# Side-chain substitutions in a 93-residue minibinder

The target was the protein annotated as "RNA signal recognition particle 4.5S RNA".

Target sequence: MSYIDGFVIAVPTANKQKFIEHARHFDSLFIELGATRVIEAWGDDVPDGKVTDFSRAVQATAEETVAFSWVEWPDKATRHAGMKKMMEDPRMDPSTPGNPPMPFDGKRMIFGGFEPVVEVTA

Starting binder sequence: SEEEERKEHIRELRRHERMLERNLAIFNPGDEELGNGMVFHSRIKMAFLRDILEGEPRRIVKRAERAAERSDSEKEILEIFLKAVREALEELS

None of these binders was made or assayed, so all structures and binding effects described here are predictions.

Design 1. There was reason to expect that R15A made binding neither stronger nor weaker than in the starting binder, which remained the baseline. R15, on the binder's helix 1, had lain against target E88 and formed a salt bridge with it, whereas alanine made no lasting contact. The charge pair apparently added little overall, as is common where water competes for both charges.

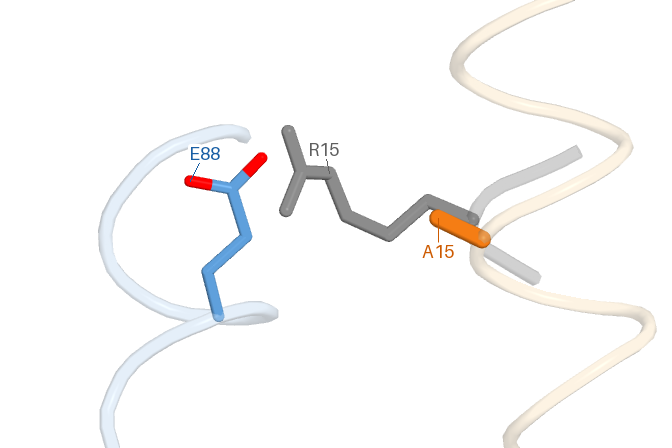
R15A is shown beside target E88, with the old side chain gray, the new one orange and the target residue blue. Throughout, dashed lines are the polar contacts of just the one model drawn; the discussion ignores those that don't recur across predictions.

Design 2. The binding prediction for F40R was essentially no change, so the baseline stood. On binder helix 2, F40 had rested against target M102, F104, G106 and M109, and arginine kept all of these except G106. Its long carbon stem probably stood in for the ring, suggesting that an aromatic group was not required.

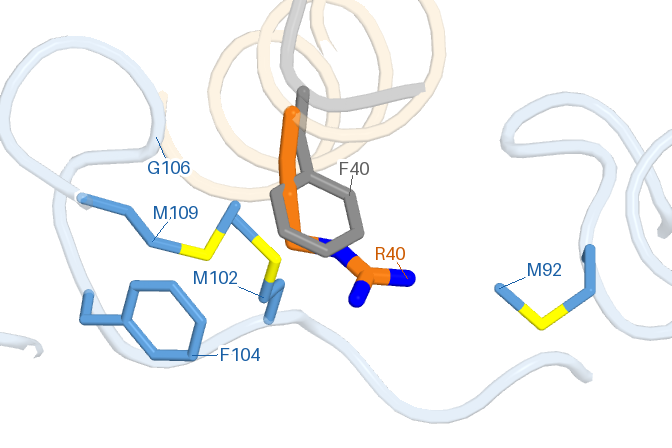
F40R is shown among target M92, M102, F104, G106 and M109.

Design 3. Relative to the baseline, L34V lowered predicted affinity and was set aside. The leucine, on helix 2, had reached P94 and S95 in a target loop, while valine held on to neither. Valine is also hydrophobic, but it is shorter and branches nearer the backbone, so it probably lacked the reach.

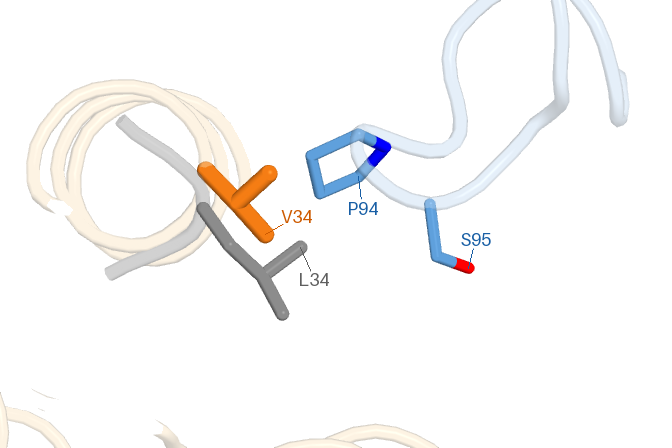
L34V is shown with target P94 and S95.

Design 4. Comparing R43W with the baseline for predicted binding gave a large advantage to the baseline. From helix 2, R43 had hydrogen-bonded to the backbone of target G106 and M109 and leaned on target F111. The variant could not be placed reliably on the target, so its contacts were unknown. A rigid, bulky indole plausibly could not replace a flexible donor of several hydrogen bonds.

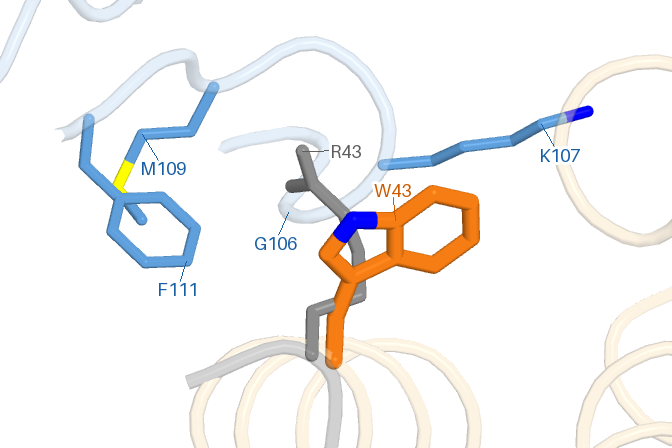
R43W is shown with target G106, K107, M109 and F111.

Design 5. With R43K, the modelled strength of the interaction was about the same, and the baseline was retained. Lysine gave up arginine's contacts with target G106 and F111 but hydrogen-bonded to the backbone of target K107 and M109. This suggested that the loop suited a long, positively charged donor able to reach its carbonyl oxygens.

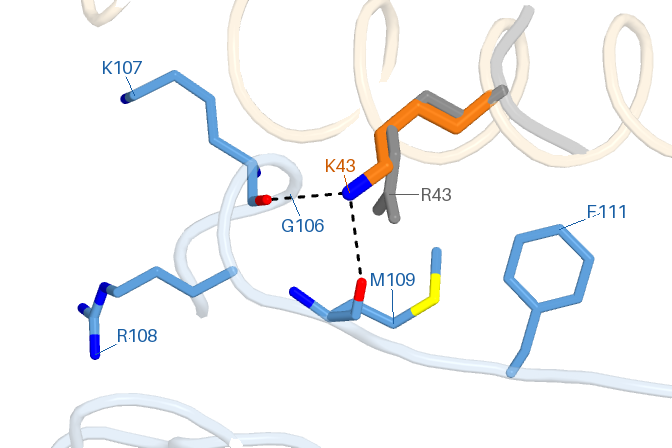
R43K is shown with target G106, K107, R108, M109 and F111.

Design 6. H41M was expected to make binding stronger, and it became the baseline. Histidine at this helix 2 position had touched only target M92, whereas methionine lay against both M92 and P94. Binder I26 and M38 also gained contacts with target S95 and P94, respectively, though a few others disappeared, including the salt bridge from binder E12 to target K84. A flexible, nonpolar side chain likely matched this greasy stretch of loop better than a polar ring.

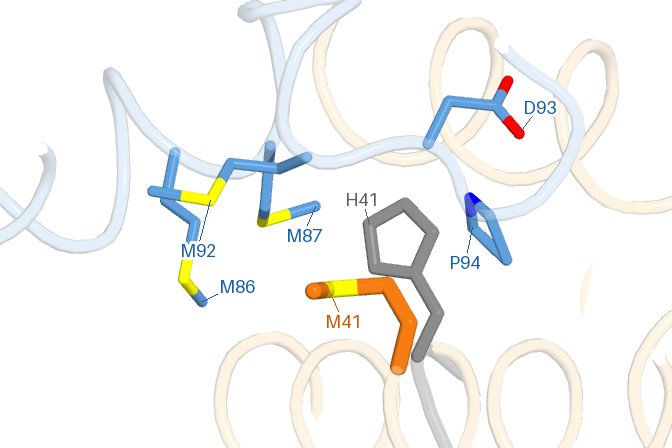
H41M is shown among target M86, M87, M92, D93 and P94.

Design 7. The computed binding call for R15A, now on top of H41M, was a gain, and the baseline carried both substitutions from here. Alanine lost the salt bridge to target E88 but stayed in contact with that residue. Binder R11 now met E88 too, and binder E12 and H16 met target M87. The smaller side chain may have let helix 1 settle against the target helix. Since the same substitution had been neutral in design 1, its value appeared to depend on its background.

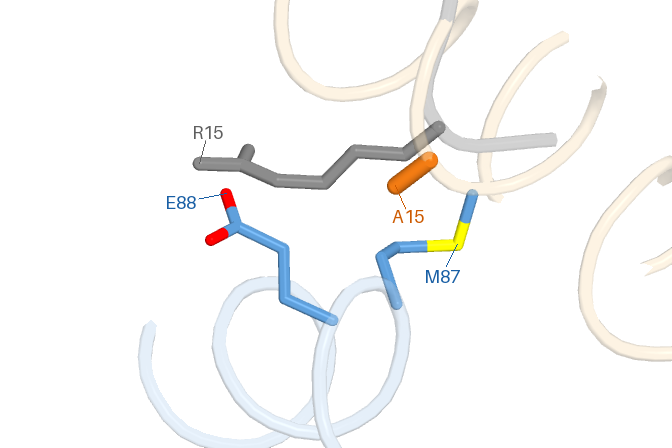
R15A is shown with target M87 and E88.

Design 8. Against the new baseline, D51E reduced predicted affinity and was not kept. The aspartate on helix 2 had only grazed target R79, while the longer glutamate formed salt bridges with target K76 and R79. However, binder R11 and A15 lost their packing against target E88, as did binder E12 against target M87. The added charge pairs may have been worth less than the fit they disturbed.

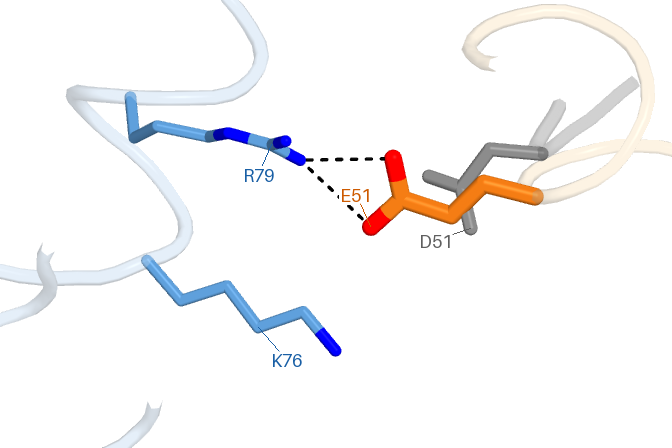
D51E is shown with target K76 and R79.

Design 9. M19H versus the baseline was roughly a tie in predicted binding, so methionine stayed. On helix 1, M19 had rested on target D93, and histidine merely brushed D93 and P94. Binder N23 lost its hydrogen bond to target S95, and binder R11 and E12 lost packing contacts. New contacts from binder L34 to target S95 and from binder M41 to target M86 may have compensated.

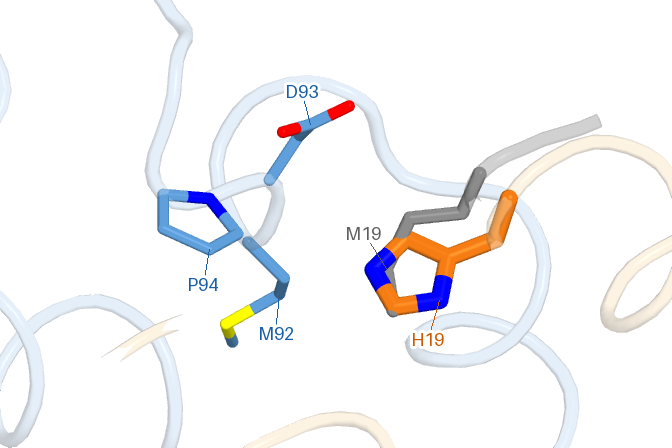
M19H is shown with target M92, D93 and P94.

Design 10. With V39R, the modelled interaction was severely undermined, and the baseline held. V39, on helix 2, had sat against target G106 and K107. Arginine kept the K107 contact and made a salt bridge to target D105, but it left G106, and helix 1 lost packing on target M87 and E88. Glycine allows a close approach to the backbone, which a compact valine probably exploited better than a long, charged side chain.

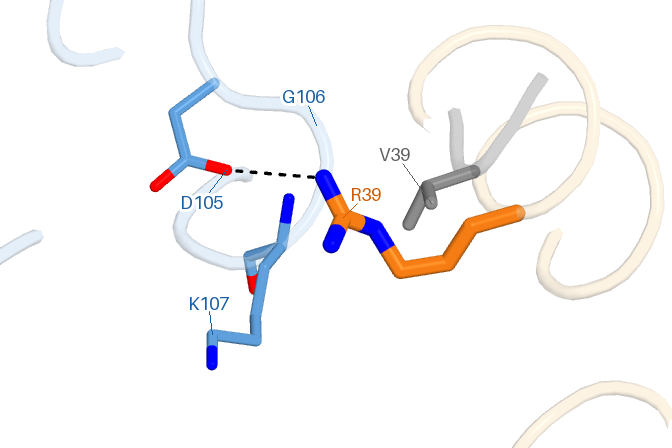
V39R is shown with target D105, G106 and K107.

Design 11. There were grounds to expect that R22E made binding weaker, and it was dropped. R22, on helix 1, had formed a salt bridge with target D93, and glutamate put a negative charge beside that aspartate instead. Repulsion was a likely contributor, along with the loss of helix 1 packing on target M87 and E88.

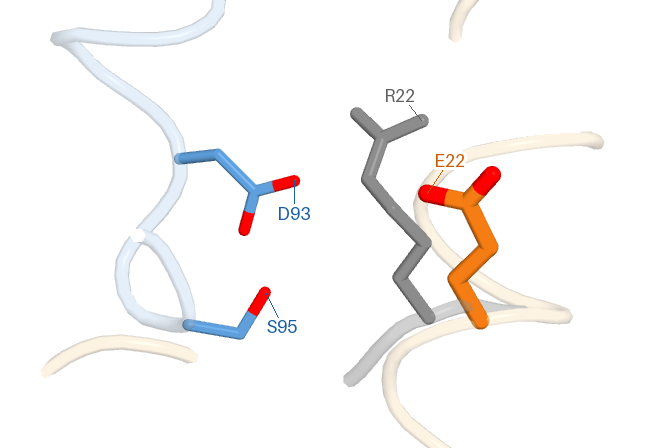
R22E is shown with target D93 and S95.

Design 12. The binding prediction for S71E was a large loss, leaving the baseline in place. S71 lay in a binder loop and made only glancing contact with target K107. The variant had no dependable bound arrangement, and so faint an original contact did not explain the result.

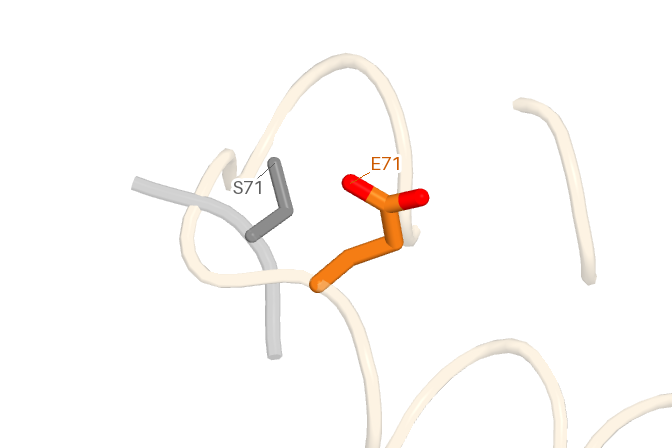
S71E is shown with the variant laid onto the baseline's pose and no target residue close enough to draw.

Design 13. Compared with the baseline, V39Q sharply lowered predicted affinity and was discarded. Like arginine, glutamine kept valine's contact with target K107 but not with G106. Binder N36 and F40 gained contacts on that loop, while helix 1 lost some on target M87 and E88. Since a neutral replacement also fared badly, length or polarity seemed a likelier problem than charge alone.

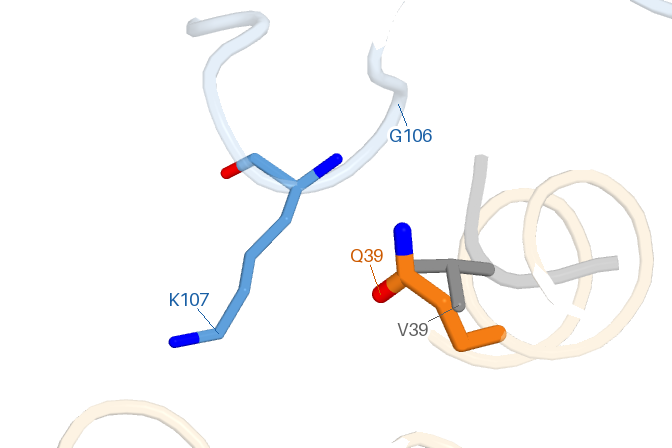
V39Q is shown with target G106 and K107.

Design 14. Between R22K and the baseline, the predicted binding advantage went to the baseline. Lysine preserved the salt bridge to target D93 and added a hydrogen bond to target S95, yet binder R11, E12 and A15 lost their packing on the target helix. Positive charge alone was apparently insufficient, and arginine's reach and flat tip may have helped position helix 1.

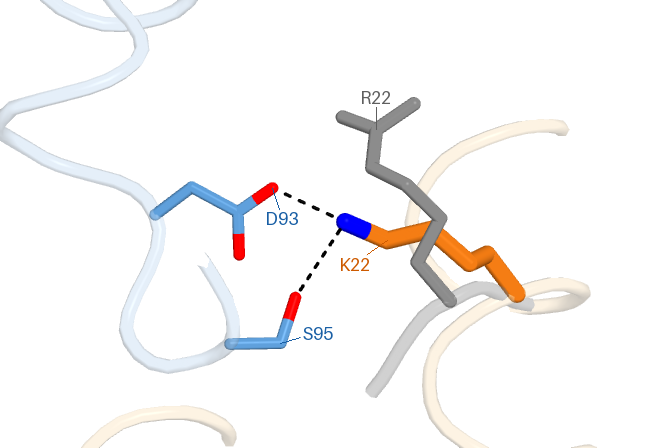
R22K is shown with target D93 and S95.

Design 15. As a result of R43H, the computed interaction was greatly weakened, so arginine stayed. In this baseline, R43 hydrogen-bonded to the backbone of target G106, K107 and M109 and lay against M109 and F111. Histidine retained only the F111 contact, probably being too short to reach the carbonyls. Together with the tolerated lysine of design 5, this pointed to backbone hydrogen bonding as the position's main job.

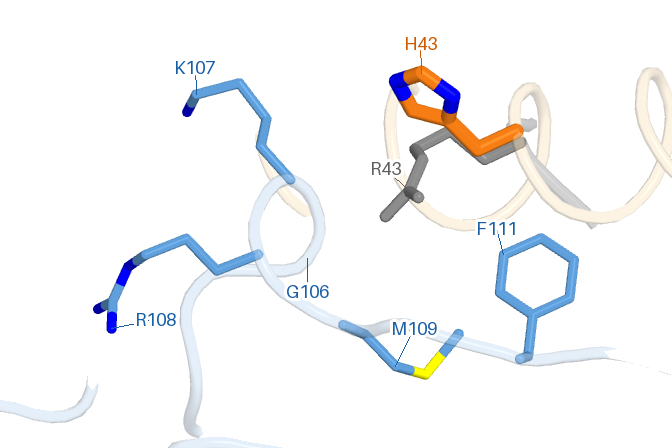
R43H is shown with target G106, K107, R108, M109 and F111.

Design 16. L34S was expected to make binding much weaker, and it was not adopted. Leucine had been seated on target P94, which serine scarcely reached, and binder R11, H16 and M19 also lost contacts. In line with design 3, the proline ring seemed to call for a nonpolar partner of sufficient length, and serine is both short and polar.

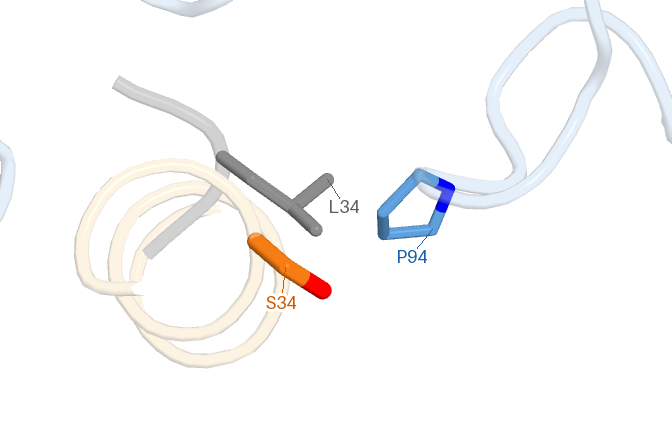
L34S is shown with target P94.

Design 17. The computed binding call for F40A was a gain, and the substitution joined the baseline. Alanine kept the contacts with target M102 and M109 but lost F104, and binder R43 no longer lay against target M109. No new contact accounted for the gain. As the large arginine had only tied with phenylalanine in design 2, one possibility was that a small side chain relieved crowding against the loop.

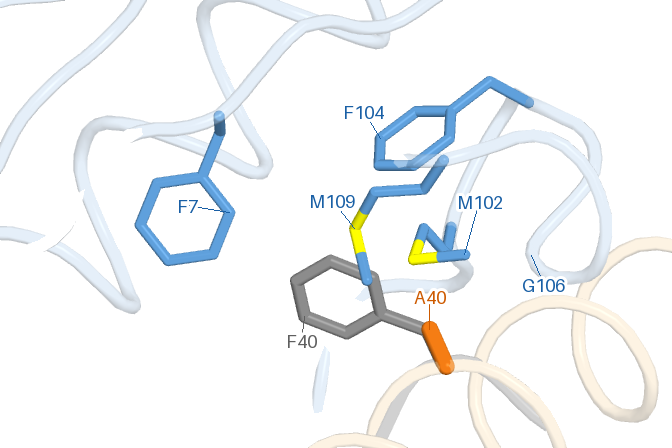
F40A is shown among target F7, M102, F104, G106 and M109.

The best design overall was R15A/F40A/H41M, which had a confidently modelled interface and was predicted to bind far better than the starting binder.

Final binder sequence: SEEEERKEHIRELRAHERMLERNLAIFNPGDEELGNGMVAMSRIKMAFLRDILEGEPRRIVKRAERAAERSDSEKEILEIFLKAVREALEELS

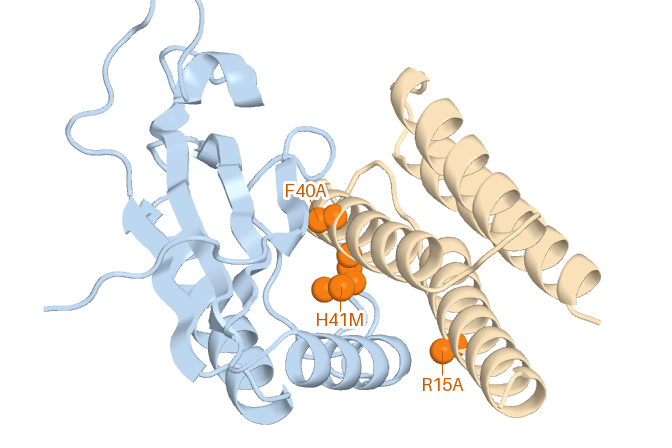
The whole final complex is shown with the target pale blue, the binder pale orange and the side chains of R15A/F40A/H41M as orange spheres.

Against this target, the predictions favored a binder whose helix 2 fitted closely along the target loops. That meant leucine at binder position 34 against target P94, compact valine at 39 against target G106 and K107, small alanine at 40 against target M102 and M109, and flexible, nonpolar methionine at 41 against target M92 and P94. Binder position 43 called for a long, positive donor to the target backbone, with lysine matching arginine in the starting background. On binder helix 1, the predictions favored arginine at 22 opposite target D93 and, once binder M41 was present, alanine at 15 opposite target E88.

They disfavored shorter side chains at binder position 34, long polar ones at 39, rings at 43, lysine or glutamate at 22, and glutamate at 51 or 71. Extra salt bridges were a poor guide to predicted affinity, which appeared to depend more on side chains of suitable size, nonpolar fit and hydrogen bonds to the target backbone.